# Fitting a minibinder's sheet to the helices of Q553D3

The site on the target, the protein with UniProt accession Q553D3, posed a problem of mixed chemistry. Its helices presented isoleucines, a phenylalanine and a proline among glutamates, lysines and small polar groups. A 97-residue minibinder had to cover the greasy part with its strands while leaving the polar groups either a partner or access to water. Every verdict on binding here came from a computed assessment of a modelled complex, and nothing was measured.

The target sequence: NRFKSVNELYSTELSYLNSLLILRDFYFIPMEVEARVTKLFKSEEINKVFSNLKSILQISTEITHLLEERLSVSPVKIGDIFVKFAPIFKIYVEYVNNFDKVAPQLKAMTENPQSKKFFSEQRNKSRVATDINSLLIMPVQRCPRYELLLREILKHTQEDHVEFKNIKSAYESIKDINKYINDR

The starting binder: GTRVRIWVMVEGDSPEKLREFAERVIEEARKLAEKLGGKIRVEVNGDGNRLFIVITVEGLTPEEAKEIAERLKELAEELAKKLGLYVFIIVPIRTYG

Structure prediction before any mutation:
């Protein structure tokens, strides 16, 4: 049913945002502190691992806020959000294109025992069993997931529903963005 | 009351122009919020050649919320053009607390 599919979009966006916050708060920021204070990391190493994560985090934060506002109103209208954000999702190209460099960079960094200890300690502090590599792939997977989620919502939206046009436009816009990301 | 949330991404090659953009947009937002009796909160984050500016103004009437959103969007677009910056702006269709 439509309500279930829209709630899944929201709940997975919230879960995605929480994962991005873990990356920022338990890895990116502490690594920048160590780079400044102990010189354990170089800024270029940190930038290679995280790319434009902060921009992606800001986008997910705003999408989450908008979805929360829209879910409190009937009928639920969310398609225009994705139509509006489609142009900005091109930022994901930068992240996706950098991703092949992330695992080798992390492996190189963890050859230093102090760095390996740092990552282990931060994982423990986060209280999340998922390792940093599994968190870092989530932005690579998110735009394809948006396409699938919007397709499911469209499937449960009747043609005479007030939101049909916007959901269809949202689905088609994200599909085009995924082609754009994949072709680059 | 009614709140406005204005999400702005601005991008460019000049840190000085990005700072000027942010300072002027935030200054105008604070002036408008004070004039209308609204409570303002501003968050700024950077990522290389980008700034994200989130301006929240609460305690407004629906008409005041619409006015401040339109004026800030117009200012941001005009200033970005003048400074040679790329700007992307989202203002929610409905705002209230």
């Amino acid at each position: 049913n439509r309500f279930k599919s829209v709630n899944e979009l929201y709940s997975t966006e919230l879960s995605y945002l929480n994962s991005l916050l873990i990356l920022r708060d338990f890895y990116f920021i502490p690594m920048e502190v160590e780079a400044r204070v102990t010189k354990l990391f170089k800024s270029e190493e940190i930038n290679k691992v995280f790319s434009n994560l902060k921009s992606i985090l800001q986008i997910s934060t705003e999408i989450t806020h908008l979805l929360e506002e829209r879910l409190s109103v009937s009928p639920v209208k969310i398609g225009d959000i994705f139509v509006k954000f489609a142009p900005i999702f091109k930022i994901y190209v930068e992240y996706v294109n950098n991703f092949d460099k992330v695992a080798p960079q992390l492996k190189a960094m963890t050859e230093n025992p102090q760095s390996k200890k740092f990552f282990s300690e931060q994982r423990n502090k986060s209280r999340v069993a998922t390792d940093i590599n599994s968190l870092l792939i989530m932005p690579v997977q998110r735009c394809p997931r948006y396409e699938l989620l919007l397709r499911e919502i469209l499937k449960h939206t009747q043609e005479d529903h007030v939101e049909f046009k916007n959901i269809k436009s949202a689905y088609e816009s994200i599909k085009d963005i995924n082609k754009y990301i994949n072709d680059r | 009351g009614t709140r406005v949330r204005i999400w702005v991404m601005v991008e460019g090659d000049s840190p000085e122009k990005l700072r000027e953009f942010a300072e002027r947009v935030i200054e105008e937002a604070r002036k408008l919020a004070e004039k209308l009796g609204g409570k303002i909160r501003v968050e700024v984050n950077g990522d290389g050649n980008r700034l994200f500016i989130v301006i929240t103004v609460e305690g407004l009437t629906p008409e005041e919320a619409k006015e401040i959103a339109e004026r800030l969007k117009e200012l941001a677009e005009e200033l970005a053009k003048k400074l040679g910056l790329y700007v992307f702006i989202i203002v929610p269709i409905r705002t209230y607390g």

In the starting model, binder W7, M9, F88 and I90, on the first and fourth strands, covered the hydrophobic patch. Binder R3, R5 and R50 paired with target E69, E62 and E94, respectively. Each candidate was built from, and compared with, the best design up to that point, called the parent.

## P92->E

Binder P92, on the fourth strand, only grazed target E69 before it became glutamate. Under P92->E, the predicted interface became far stronger, and this candidate took over as parent.

The binder settled into a shifted position, yet E92 found no lasting partner, so its contacts did not explain the gain. Proline lacks a backbone NH and fits poorly in most strands, and removing it may have let this strand sit better against the target.

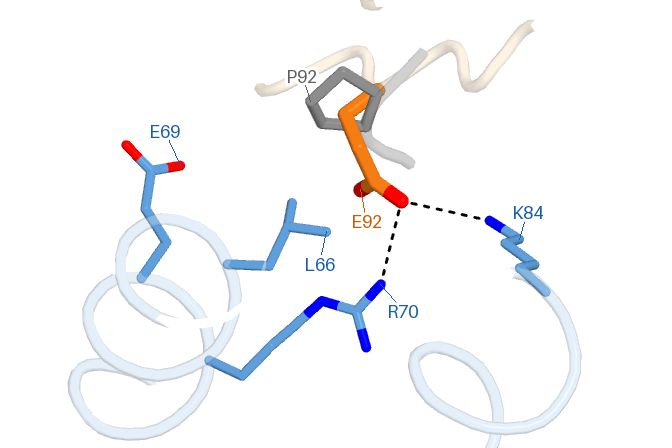
P92->E is shown with the old side chain in gray, the new one in orange, and target L66, E69, R70 and K84 in blue. The close-ups each come from a single predicted structure, whose polar contacts are dashed; the discussion ignores those that don't recur across predictions.

## G46->Q

Glutamine replaced binder G46, a second-strand residue that had no persistent contact with the target in this parent. The change was predicted to be neutral for binding and was not kept.

Q46 was no more engaged than the glycine, which probably explained the indifference. Elsewhere, binder Y86 came to rest against target K84, while binder F88 left target I88.

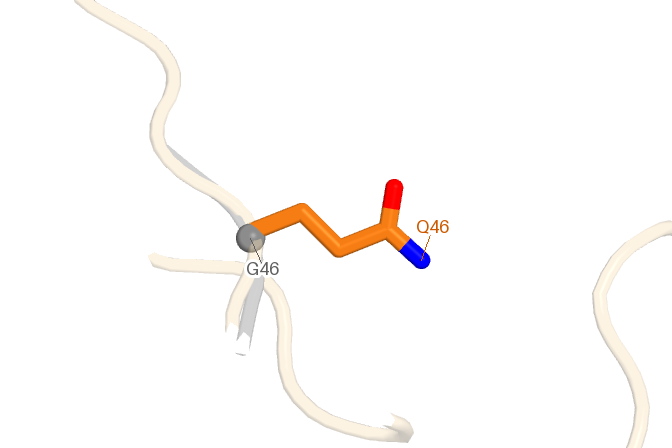
G46->Q is shown with the old binder overlaid on the new pose and no target residue near enough to draw.

## N45->K

The neighboring binder residue, N45, also lacked a regular partner when it was changed to lysine. With the parent as the baseline, N45->K left predicted affinity about level, so the parent stayed.

The binder moved somewhat, with K45 near the like charge of target K90. Binder F52 picked up target K84, and binder F88 lost target I88. Any repulsion between the flexible lysines was apparently mild or offset.

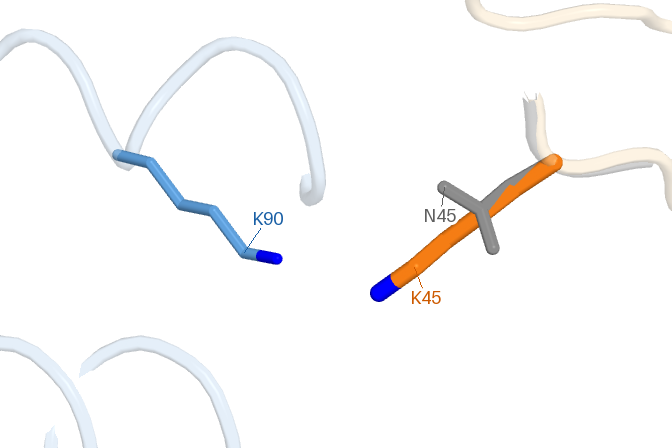
N45->K is shown beside target K90, with the old binder superimposed on the new pose.

## W7->L

Binder W7, on the first strand, leaned against target I88, and this candidate put leucine there. Under W7->L, the modelled interface became weaker, and tryptophan was retained.

L7 lay against target E62 and F85 in an adjusted pose. Binder N45 gained a hydrogen bond to target Q58, and binder R50 and I90 met target S55 and K84, respectively. Those additions did not rescue the candidate, perhaps because leucine covered the patch less well than a flat aromatic ring.

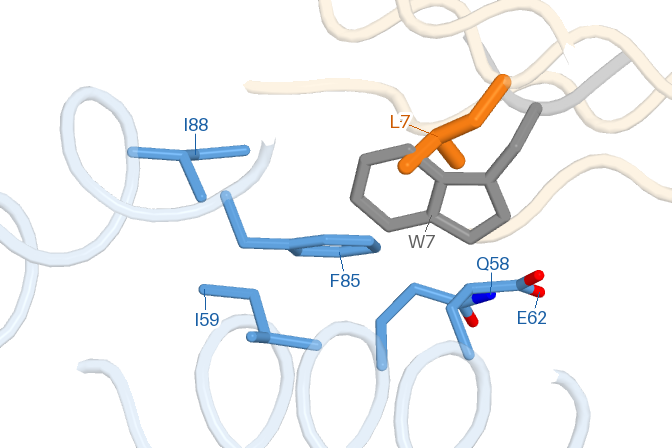
W7->L is shown among target Q58, I59, E62, F85 and I88.

## N45->H

Binder N45, still free of the target in the parent, was changed to histidine. The change was computed to be neutral for binding and was not carried forward.

The binder slid a little and its Y86 reached target K84, but H45 formed nothing durable. The ring presumably offered little because it had no partner.

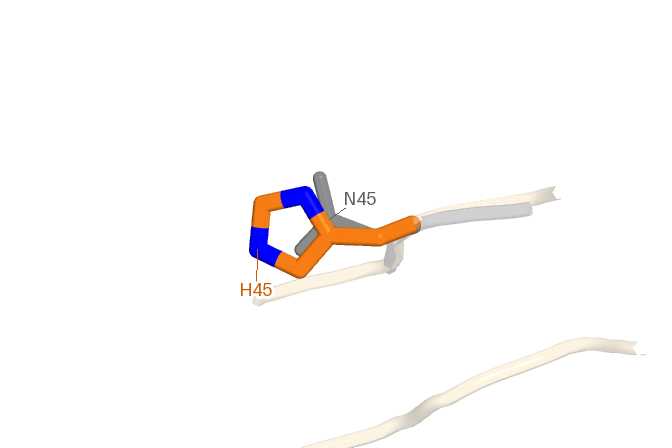
N45->H is shown with the old binder laid over the new pose and no target residue within drawing range.

## N45->R

Arginine was placed at the same unengaged binder position. Relative to the parent, N45->R kept expected affinity at baseline, and asparagine remained.

The pose moved, and R45, like the lysine, ended up near target K90. The similar results for lysine, histidine and arginine suggested that this position mattered little in this parent.

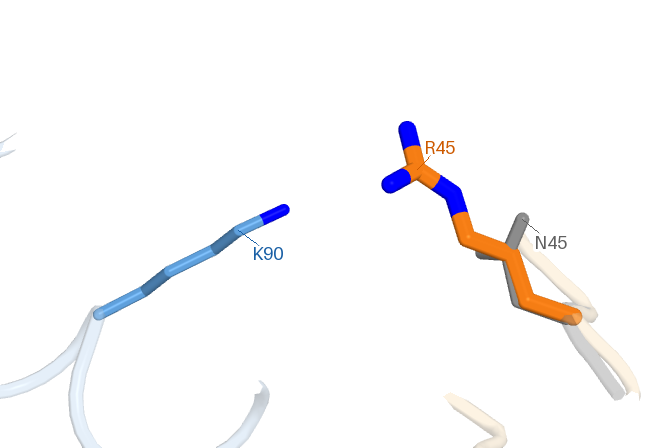
N45->R is shown near target K90, with the old binder fitted onto the new pose.

## W7->F

Binder W7, resting on target I88, was now changed to phenylalanine. Under W7->F, the predicted interface grew stronger, and this candidate became the parent, carrying both F7 and E92.

F7 sat against target E62 and F85. Binder F88 and I90 both gained contact with target K84, although binder E92 came near the like charge of target E69. Leucine had reached the same partners as F7 and fared worse, so reaching them was not enough. A compact aromatic ring probably fitted more easily than tryptophan while offering a broader face than leucine.

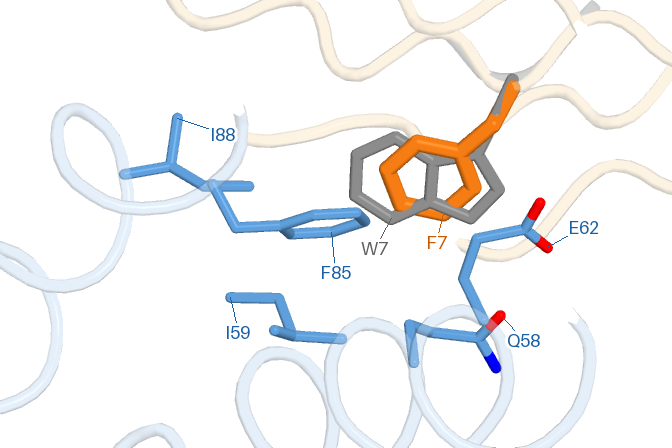
W7->F is shown with target Q58, I59, E62, F85 and I88.

## Y86->F/F88->W

Two fourth-strand aromatics changed together. Binder Y86 had only brushed target P87 and I88, whereas binder F88 lay against target K84, F85 and I88. The Y86->F/F88->W change was predicted to be neutral for binding, and neither half was kept.

F86 stayed clear of the target. W88 donated a hydrogen bond to the backbone of target K84 and covered target P87 and I88. Binder N45 bonded to target Q58, binder D47 met target S55, and binder E92 was no longer close to target E69. The candidate may simply have exchanged one adequate arrangement for another.

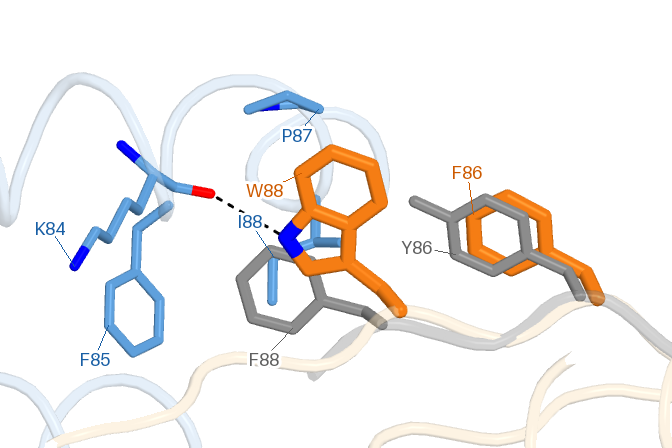
Y86->F/F88->W is shown against target K84, F85, P87 and I88.

## G46->Q/R50->Y

In this parent, binder G46 made a backbone hydrogen bond to target K54. Binder R50, on the third strand, hydrogen-bonded to target S55, lay along target I91 and formed a salt bridge with target E94. Against that baseline, G46->Q/R50->Y lowered predicted affinity and was dropped.

Y50 kept the contact with target I91 but neither polar interaction, and Q46 only skimmed target K54, although binder D47 gained contact with target S55. Losing the arginine was a plausible cause. However, glutamine had been neutral only in a parent lacking the backbone bond, so either change could have contributed.

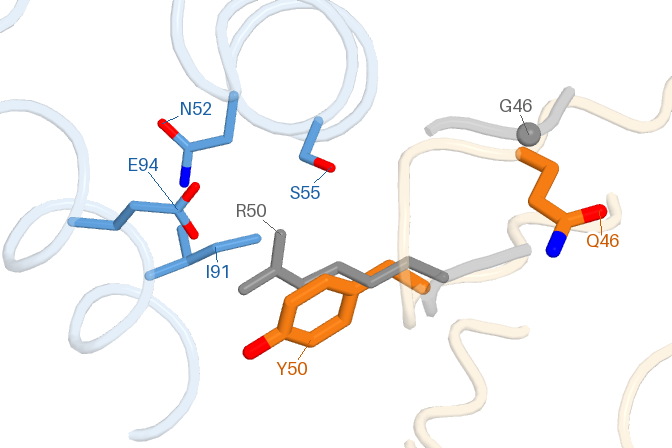
G46->Q/R50->Y is shown with target N52, S55, I91 and E94.

## G46->E/F88->Y

Binder G46, with its backbone bond to target K54, became glutamate, while binder F88, against target K84, F85 and I88, became tyrosine. Under G46->E/F88->Y, the computed interface became stronger, and both changes passed into the new parent.

E46 preserved the backbone bond and added a salt bridge to target K54. Y88 hydrogen-bonded to the backbone of target K84 and rested on target P87 and I88. Binder N45 bonded to target Q58, while binder R50 settled against target S55 and lost its bridge to target E94. Both new side chains looked chemically well matched, but this candidate could not divide the credit between them.

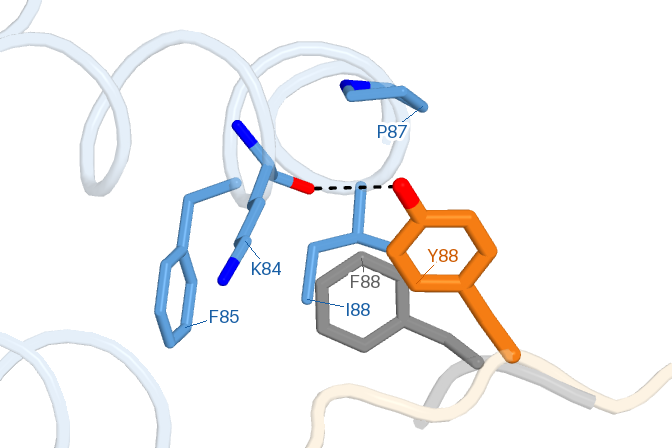
The F88->Y change is shown with target K84, F85, P87 and I88.

## E46->Y

Tyrosine replaced binder E46, which held target K54 through both backbone and charge. The change was modelled as neutral for binding, so glutamate stayed.

Y46 retained the backbone bond without the salt bridge. Binder F7 gained target Q58 and I88, and binder R50 recovered its bridge to target E94, while binder N45 and R50 lost their packing against target Q58 and S55, respectively. The charge pair at position 46 thus seemed dispensable, or at least replaceable by contacts elsewhere.

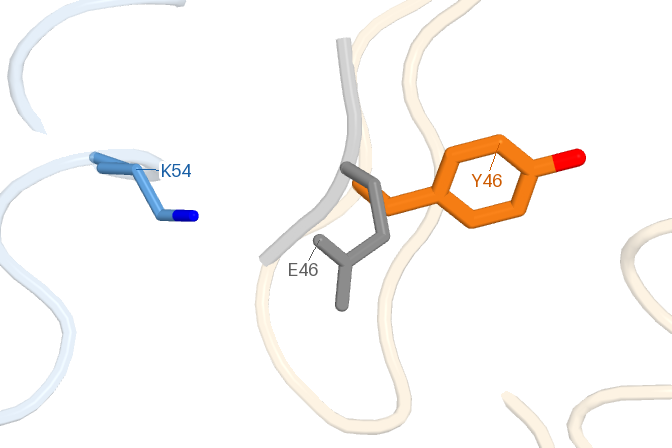
E46->Y is shown next to target K54.

## N45->K/Y88->F

Binder N45 now touched and hydrogen-bonded to target Q58, and binder Y88 engaged the target's K84 backbone, P87 and I88. Compared with the parent, N45->K/Y88->F reduced expected affinity, and the pair was set aside.

The binder adopted a different pose altogether, with F88 against target Q58, I59, E62 and F85, and K45 near the positive charge of target K90. Losing hydrogen bonds at both positions may have loosened the original placement. Lysine had been tolerated earlier, but N45 had then had no partner to lose, so neither change could be blamed alone.

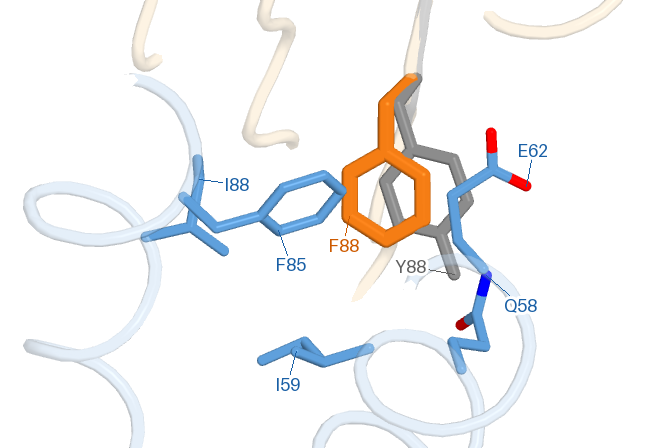
The Y88->F change is shown with target Q58, I59, E62, F85 and I88, with the old binder overlaid on the new pose.

## Y88->W

Binder Y88 alone was changed to tryptophan, at the spot where it bonded to the target's K84 backbone and covered target P87 and I88. Under Y88->W, the predicted interface weakened, and tyrosine was kept.

W88 lay against target I88 and K90 without that bond. Binder M9 reached target I91 and binder E11 paired with target K90, but binder R50 also approached that lysine and lost its hydrogen bond to target S55. Binder E46 lost its backbone bond to target K54, and binder R5 its packing against target E62. The larger ring probably disturbed the wider fit. Tryptophan had made the K84 bond in the neutral Y86->F/F88->W candidate, so its placement seemed to depend on context.

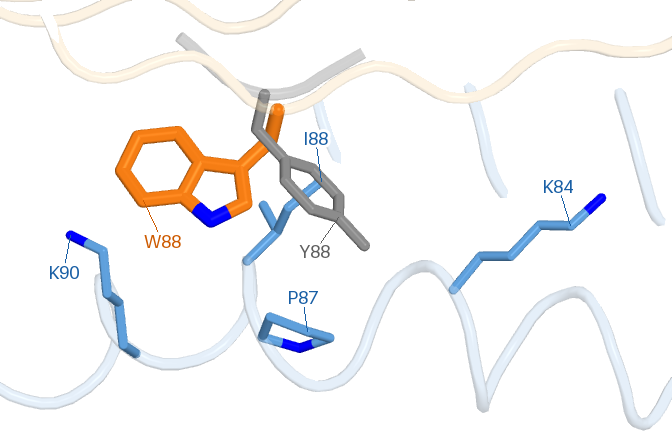
Y88->W is shown among target K84, P87, I88 and K90.

## R94->N

Binder R94, on the fourth strand, lay against target E69, formed a salt bridge with it and hydrogen-bonded to target S72. Shortening it to asparagine was predicted to be neutral for binding, and the parent stood.

N94 scarcely reached target E69, but binder E92 also ceased to crowd that glutamate. Relief of repulsion may have balanced the lost attraction, or these polar contacts may have been worth little in competition with water.

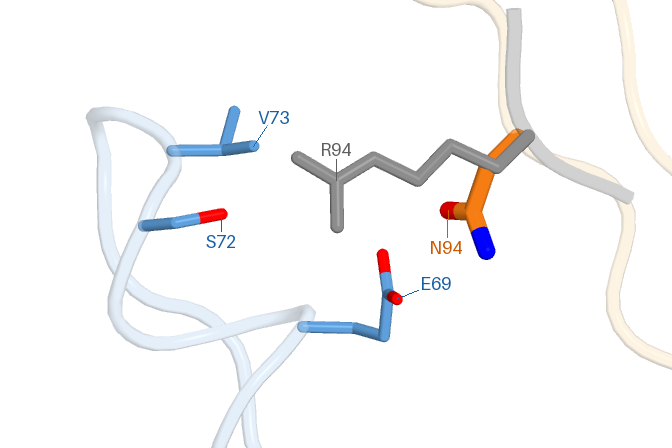
R94->N is shown with target E69, S72 and V73.

## W7->F/G46->E/F88->Y/P92->E and what the target asked for

The best design overall carried these four changes: GTRVRIFVMVEGDSPEKLREFAERVIEEARKLAEKLGGKIRVEVNEDGNRLFIVITVEGLTPEEAKEIAERLKELAEELAKKLGLYVYIIVEIRTYG

It ranked far above the start in predicted binding, and its interface was modelled with confidence. By then, binder E92 lay against target L66 and formed a salt bridge with target R70, though it remained near target E69.

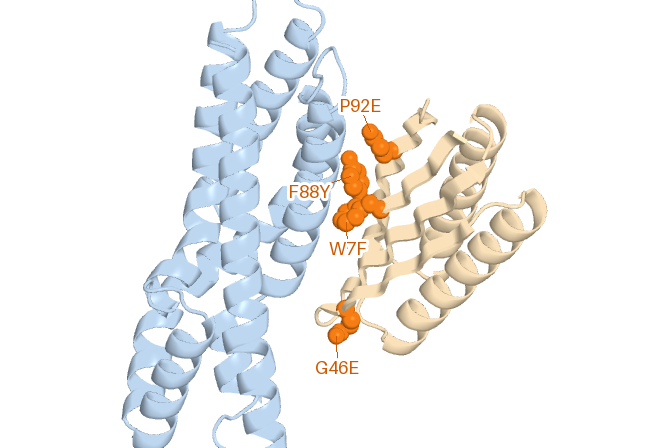
The whole final complex is shown with the target in pale blue, the binder in pale orange, and the side chains that differ from the start as orange spheres.

The predictions favored a hydrophobic center built from moderately sized rings. Binder position 7 did best with phenylalanine against target E62 and F85, and the best design had tyrosine at 88, covering target P87 and I88 while bonding to the K84 backbone. Binder M9 and I90 completed that surface but were never varied. The largest single step came from replacing the strand proline at 92 with glutamate.

Around the center, the favored design held target K54, S55 and Q58 through binder N45, E46, D47, R50 and F52, and met target E69 and E62 with binder R3 and R5. Salt bridges from positions 46 and 94 appeared optional. The predictions argued against proline at 92, leucine at 7 and tryptophan in place of Y88, and against paired changes that stripped polar contacts from positions 46 and 50, or from 45 and 88.